# Editing a nanobody against a bacterial Roadblock/LAMTOR2 domain-containing protein

Target, a bacterial Roadblock/LAMTOR2 domain-containing protein: MYDEVHEILYELDRSKGVLGSLVVSEDGMLIASDLKVDMDEEVVAALGATIVRRFREALSRIGGDPFIEGFIEASGGNLLFSQAGPNVLIVLTERGINIGFARLKIEEARRKIEEVLK

Starting nanobody, numbered sequentially rather than by an antibody scheme: QVQLVESGGGLAKPGGSLRLSCVATGTDFPILVSGWYRQAPGKDRELVAEITSRGRINYADSVKGRFTISRDDAKNAVYLQMSDLKSEDTAVYYCNIDLIIPGRSGSVIRPYWGQGTRVTVSS

Co-folded model of the target and the binder:
């Protein structure tokens, strides 16, 4: 199990401009990560989980639609969030990457992760 | 301490063969990916070949059909059989492994690199 999820992250992270990825549980616990930058994986996981929880709360207040994905653009890069069953796939990218292509690769990884971790 | 020990580099003639070896010591953690990268003078480091624990292999276009990567998990070793060597294969070759290491609540992929072994192909 751990090598299958990690292989999915490894393949995703080979995409040009991807700085790494993580899979986080609905409780905010790190399940797996592959970060190519010097960042604390547990801190990134906890922050990402907090952000997704805030998105879910906001959506609940305005109509209750389930969270599917999110995108944050900052001067140093991008954070992409994608729901994978009860878990969340978080991807860090460089600024200026082809977002359309990145989202296609992320959707492919999301589906595989959801299937492996059902 | 995880250490990668590379061997098998050296001088070869065009059309010749070399076999690179890399052994990882100081770890019992599983190796997710093993690979070889190379860097020629004045150029960026490039992937040559990699092999995953599930057996997926990827080669650079420039070496397909000439180089073969393999791994021996019992020895924590990865090999690169280089055949039909060309002058453009001259470079420092670096072993890379990615380990799956336990974190506080999950597991992480952590890369490790060897010091490099020089391959020179000249007539």
């Amino acid at each position: 199990m751990y090598d299958e999820v990690h292989e999915i992250l490894y393949e995703l992270d080979r995409s040009k401009g991807v700085l790494g990825s993580l899979v986080v549980s609905e409780d905010g616990m790190l399940i797996a990560s592959d970060l190519k930058v010097d960042m604390d994986e547990e801190v990134v996981a906890a922050l990402g989980a907090t952000i997704v929880r805030r998105f879910r709360e906001a959506l609940s207040r305005i109509g209750g639609d389930p969270f599917i994905e999110g995108f944050i653009e900052a001067s140093g890069g991008n954070l992409l969030f994608s729901q994978a069953g009860p878990n969340v796939l978080i991807v860090l990218t460089e600024r200026g990457i082809n977002i359309g292509f990145a989202r296609l690769k992320i959707e492919e990884a999301r589906r595989k992760i959801e299937e492996v971790l059902k | 301490q995880v250490q990668l020990v590379e061997s098998g580099g050296g001088l070869a003639k065009p059309g010749g063969s070399l076999r690179l070896s890399c052994v990882a010591t100081g770890t019992d953690f599983p190796i997710l990916v093993s690979g070889w990268y190379r860097q020629a003078p004045g150029k960026d480091r490039e992937l040559v070949a990699e092999i995953t624990s599930r057996g997926r292999i990827n080669y650079a276009d420039s070496v397909k059909g000439r180089f073969t990567i393999s791994r021996d998990d019992a020895k924590n070793a990865v090999y690169l059989q280089m055949s039909d060597l060309k002058s453009e294969d001259t470079a420092v070759y670096y072993c890379n492994i990615d380990l799956i290491i336990p974190g506080r609540s999950g597991s992480v992929i952590r890369p490790y690199w060897g010091q490099g072994t020089r391959v020179t192909v000249s007539s």

All structures here are computed, and their predicted effects on binding have not been tested by experiment.

1. The edit to the starting design is R to Q at position 110, in CDR3, where the arginine forms a salt bridge with target E41. The modelled interaction gets weaker. The variant has no reliable pose, but neutral glutamine cannot replace the charge pair, which probably explains the loss.

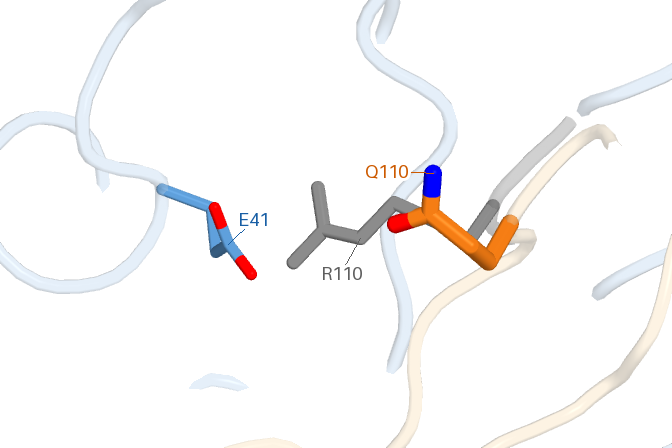
R to Q at position 110 near target E41, with the old side chain gray, the new one orange and the target blue. The close-ups each come from a single predicted structure, whose polar contacts are dashed; only those that persist from model to model count as bonds in the text.

2. Two edits come together: R to S at position 54 (CDR2) and G to I at position 106 (CDR3). R54 lies against target E4 and salt-bridges E7, while G106 makes a backbone hydrogen bond with target L30. The pair weakens the modelled interaction and leaves the placement uncertain. Lost charge or a crowded loop could be responsible.

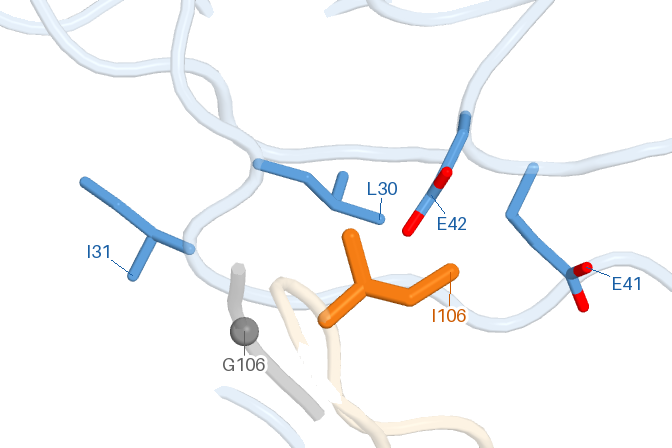
G to I at position 106, with target L30, I31, E41 and E42.

3. This trial combines V to Y at position 33 (CDR1) with S to L at position 107 (CDR3). V33 rests on target Y10; S107 hydrogen-bonds to target H6 and pairs its backbone with target I31 and S33. The modelled interaction comes out weaker, with no dependable pose. Either larger side chain may fit poorly.

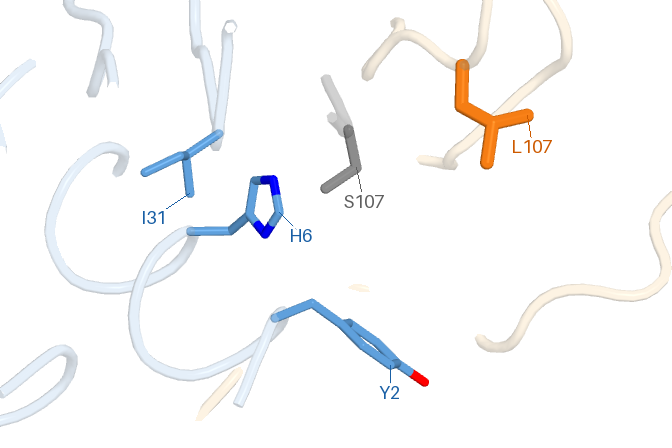
S to L at position 107, overlaid on the earlier pose beside target Y2, H6 and I31.

4. S to I at position 107 changes only the serine that bonds to target H6, I31 and S33. The modelled interaction weakens. New contacts are uncertain, but isoleucine lacks a hydroxyl for H6, and its branching may disturb the backbone pairing.

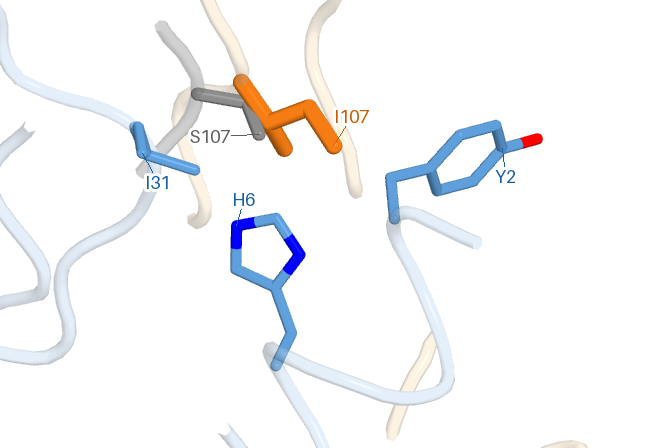
S to I at position 107, overlaid on the earlier pose beside target Y2, H6 and I31.

5. The edits are R to Y at position 54 and I to D at position 100 (CDR3). R54 contacts target E4 and E7, and I100 sits against target D3 and H6. The result is a weaker modelled interaction without a settled pose. Both edits make the binder more negative, which plausibly suits this acidic helix poorly.

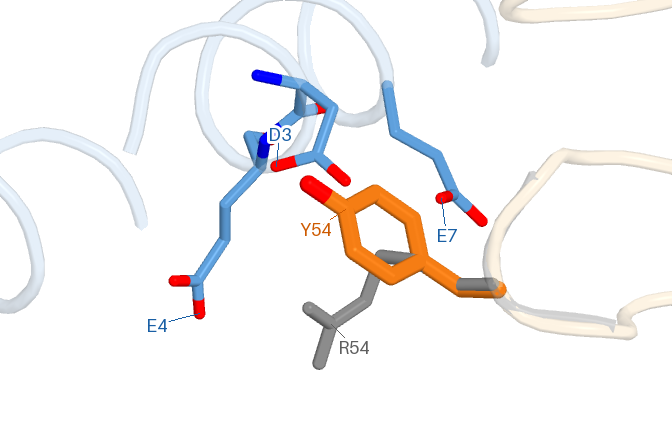
R to Y at position 54, overlaid on the earlier pose beside target D3, E4 and E7.

6. P to I at position 30 replaces a CDR1 proline that has no consistent target contact. The modelled interaction gets weaker, and the variant cannot be placed reliably. The contacts do not explain this.

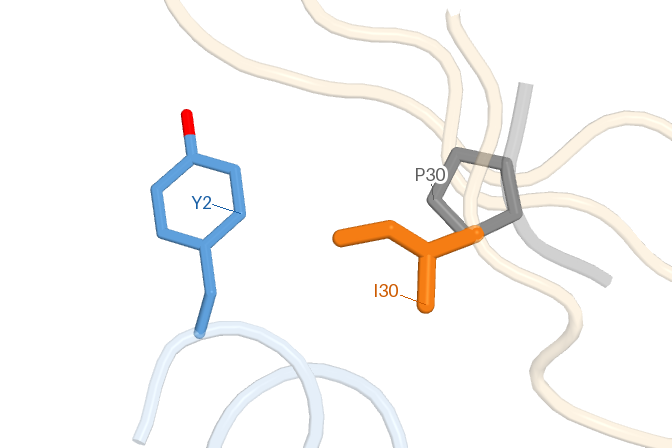
P to I at position 30, with target Y2.

7. P to Y at position 30 puts an aromatic ring at the same noncontacting site. This also weakens the modelled interaction and leaves the pose unresolved. Both results suggest that proline helps shape CDR1.

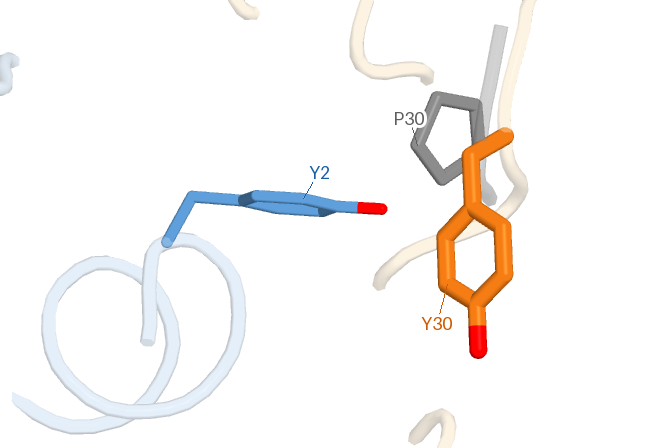
P to Y at position 30, overlaid on the earlier pose beside target Y2.

8. The edit is I to T at position 109, in CDR3. The isoleucine touches target H6 and D34 and pairs its backbone with target S33. The modelled interaction gets much stronger, and this variant becomes the incumbent. T109 keeps the H6 contact and backbone bond and adds a hydrogen bond to D34, while binder S107 now also packs against H6. Threonine retains isoleucine's branching, and its hydroxyl is likely a better neighbor for a carboxylate.

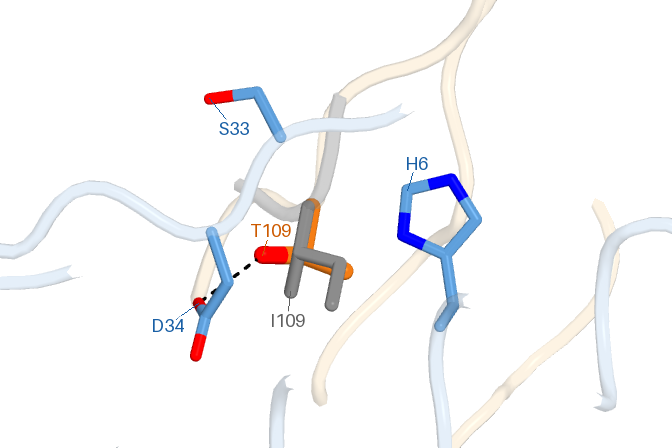
I to T at position 109, with target H6, S33 and D34.

9. R to H at position 104 accompanies T to E at position 109. In CDR3, R104 salt-bridges target D40 and contacts E42, while T109 engages target H6, S33 and D34. Against the incumbent, the modelled interaction is far weaker, with no trustworthy pose. Glutamate may repel D34, and histidine probably gives up the D40 bridge.

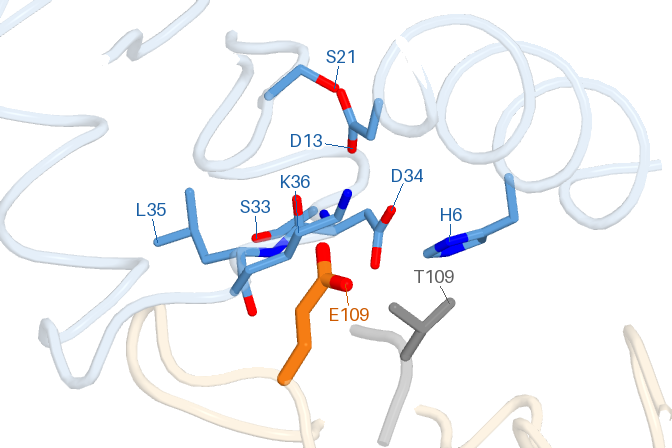
T to E at position 109, overlaid on the earlier pose among target residues including H6, S33 and D34.

10. D to T at position 28 alters a CDR1 residue with no lasting target contact. The modelled interaction is essentially unchanged, so the incumbent stays. Threonine makes no regular contact either, consistent with a site outside the interface.

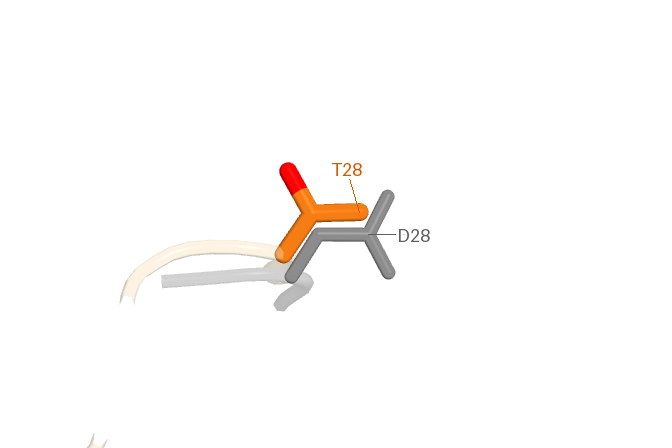
D to T at position 28, with no target residue near enough to draw.

11. The edits are V to W at position 33 and T to H at position 52 (CDR2). V33 touches target Y10, and T52 packs against and hydrogen-bonds to target E7. The modelled interaction weakens sharply, and the pose is uncertain. Crowding against the helix is plausible, although neither edit is tested alone.

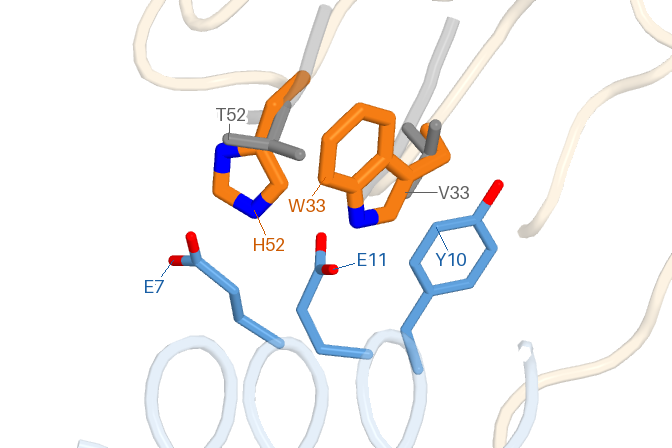
V to W at position 33 and T to H at position 52, with target E7, Y10 and E11.

12. L to Y at position 32 replaces a CDR1 leucine nestled against target H6 and E7. A much weaker modelled interaction follows. No reliable contacts emerge, but the longer, rigid ring probably cannot fit where leucine does.

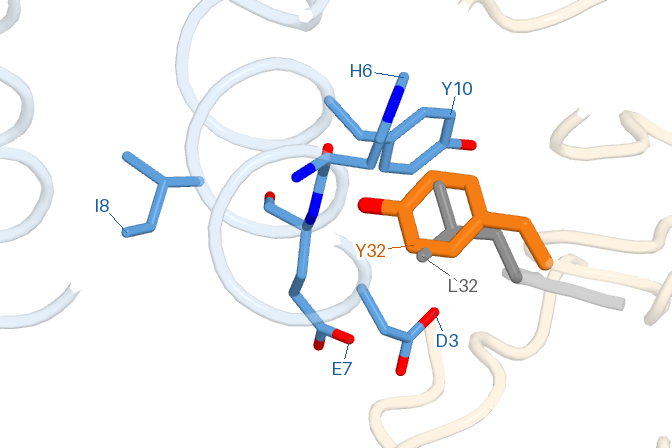
L to Y at position 32, with target D3, H6, E7, I8 and Y10.

13. S to P at position 107 replaces the serine that engages target H6 and the backbone of I31 and S33. The modelled interaction becomes far weaker, without a clear pose. Proline lacks both the hydroxyl and the backbone NH, so it likely breaks side-chain and backbone bonds together.

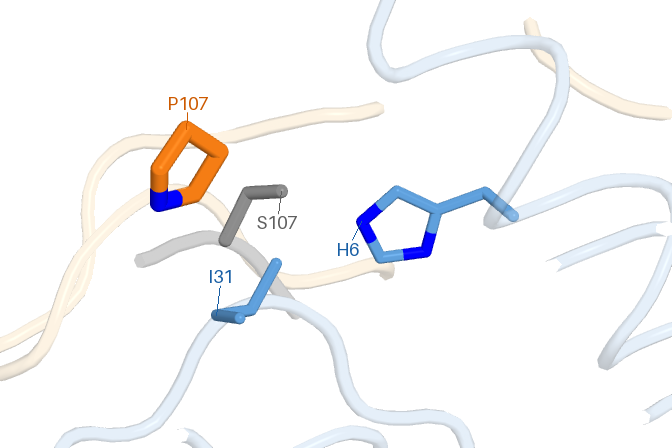
S to P at position 107, overlaid on the earlier pose beside target H6 and I31.

14. L to E at position 32 comes with G to D at position 103 (CDR3). L32 lies against target H6 and E7, and G103 only grazes target E42. Together they greatly weaken the modelled interaction, and placement is unreliable. Each puts an acid near a target glutamate, so repulsion at either site could contribute, as could lost leucine packing.

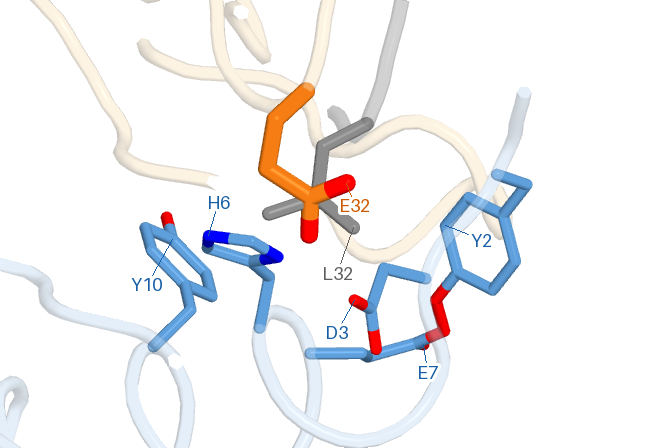
L to E at position 32, with target Y2, D3, H6, E7 and Y10.

15. This trial pairs N to G at position 58 (CDR2) with D to H at position 98 (CDR3). N58 only brushes target R14, as D98 does target Y10. The modelled interaction strengthens, and both edits enter the incumbent. H98 packs against Y10, G58 has no regular contact, and binder R104 loses its packing and backbone bond with target E42. The new ring contact is a plausible cause, but its share cannot be separated from glycine's.

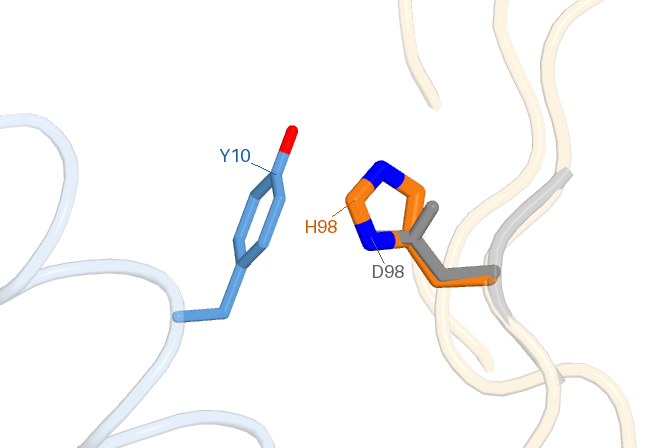
D to H at position 98, with target Y10.

16. H to Y at position 98 exchanges the ring lying against target Y10. The modelled interaction holds about level, and the incumbent keeps histidine. Tyrosine also rests on Y10, suggesting that either ring serves.

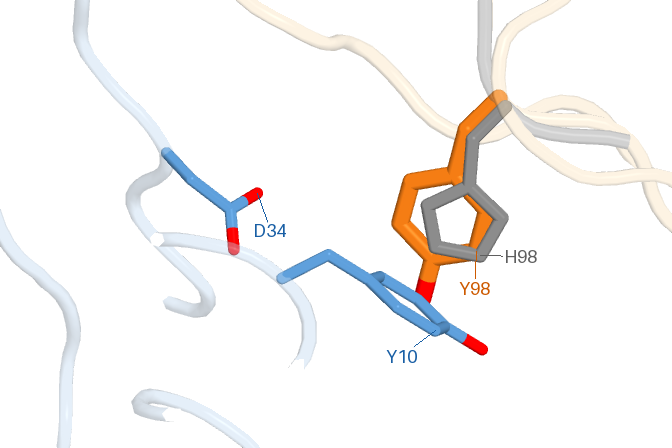
H to Y at position 98, with target Y10 and D34.

17. G to R at position 103 adds a side chain where the incumbent has no persistent target contact. The modelled interaction gets stronger, and the edit is carried forward. R103 forms salt bridges with target E41 and E42. Its long, positive side chain likely complements these adjacent helical acids, which also fits the loss in the trial that included aspartate here.

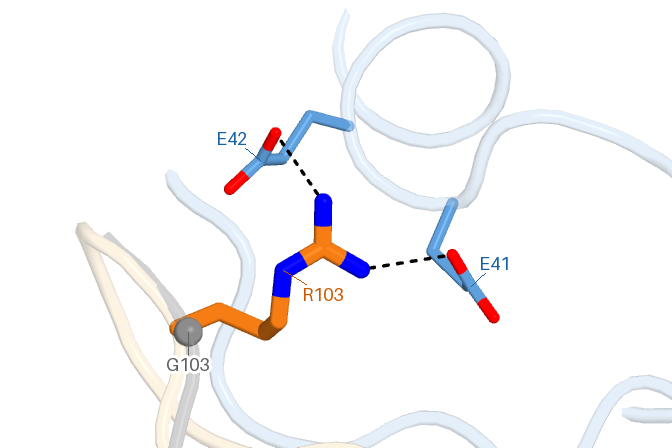
G to R at position 103, with target E41 and E42.

18. The edits are E to L at position 50 (CDR2) and R to S at position 110. E50 packs against and hydrogen-bonds to target Y10 and salt-bridges R14, while sitting near the like-charged E11; R110 pairs with target E41. The modelled interaction gets much weaker, so the incumbent stands. L50 scarcely reaches Y10 and R14, and S110 makes no stable contact. Binder R56 and R103 also lose their bridges to target E11 and E42, respectively, and T109 loses a hydrogen bond to the backbone of target S33. Removing the two charged anchors together appears to loosen neighboring contacts.

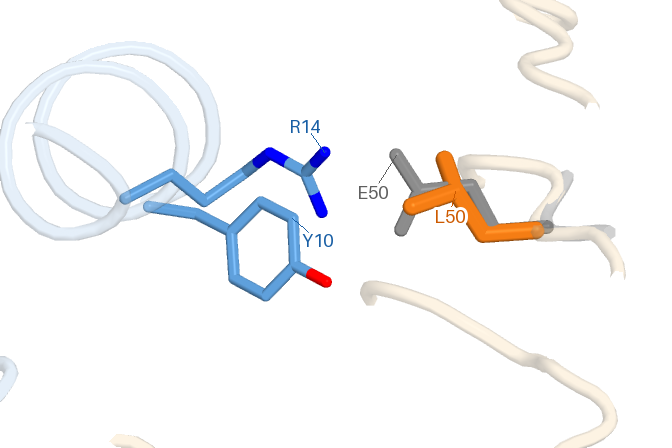
E to L at position 50, with target Y10 and R14.

The best design carries G58, H98, R103 and T109, and its modelled interaction is much stronger than the starting design's, with a confidently predicted interface.

Its sequence: QVQLVESGGGLAKPGGSLRLSCVATGTDFPILVSGWYRQAPGKDRELVAEITSRGRIGYADSVKGRFTISRDDAKNAVYLQMSDLKSEDTAVYYCNIHLIIPRRSGSVTRPYWGQGTRVTVSS

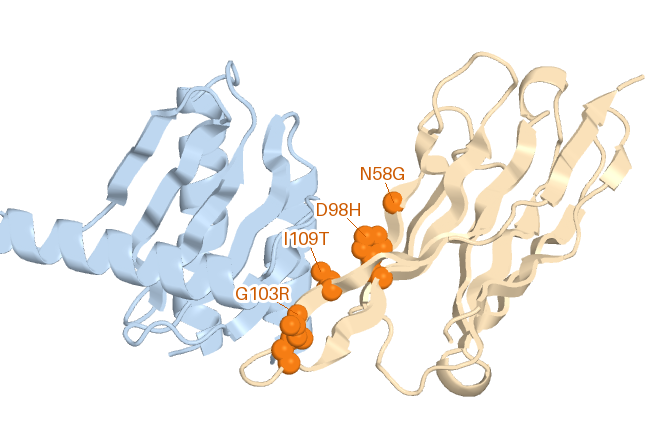
The whole final complex, with the target pale blue, the binder pale orange and side chains that differ from the start as orange spheres.

The predictions favor a CDR3 whose residues 105 to 109 hydrogen-bond along the target backbone from L30 to S33. Small hydroxyl side chains suit this stretch: serine at 107 for target H6 and threonine at 109 for target D34. Arginines at 103 and 110 complement the target's E41 and E42 patch.

Along the target's first helix, the favored design keeps aliphatic L32, V33 and I100 for packing, and a ring at 98 against target Y10. Binder T52, R54 and R56 meet the helix's acids, while E50 links target Y10 and R14. Apart from L32, support for these choices comes largely from contacts and paired edits.

The predictions disfavor replacing P30, putting tyrosine at 32, placing a bulky residue or proline at 107, and removing the charge at 110. Paired edits also argue, less directly, against large rings at 33 and new acids facing the target's acidic patches.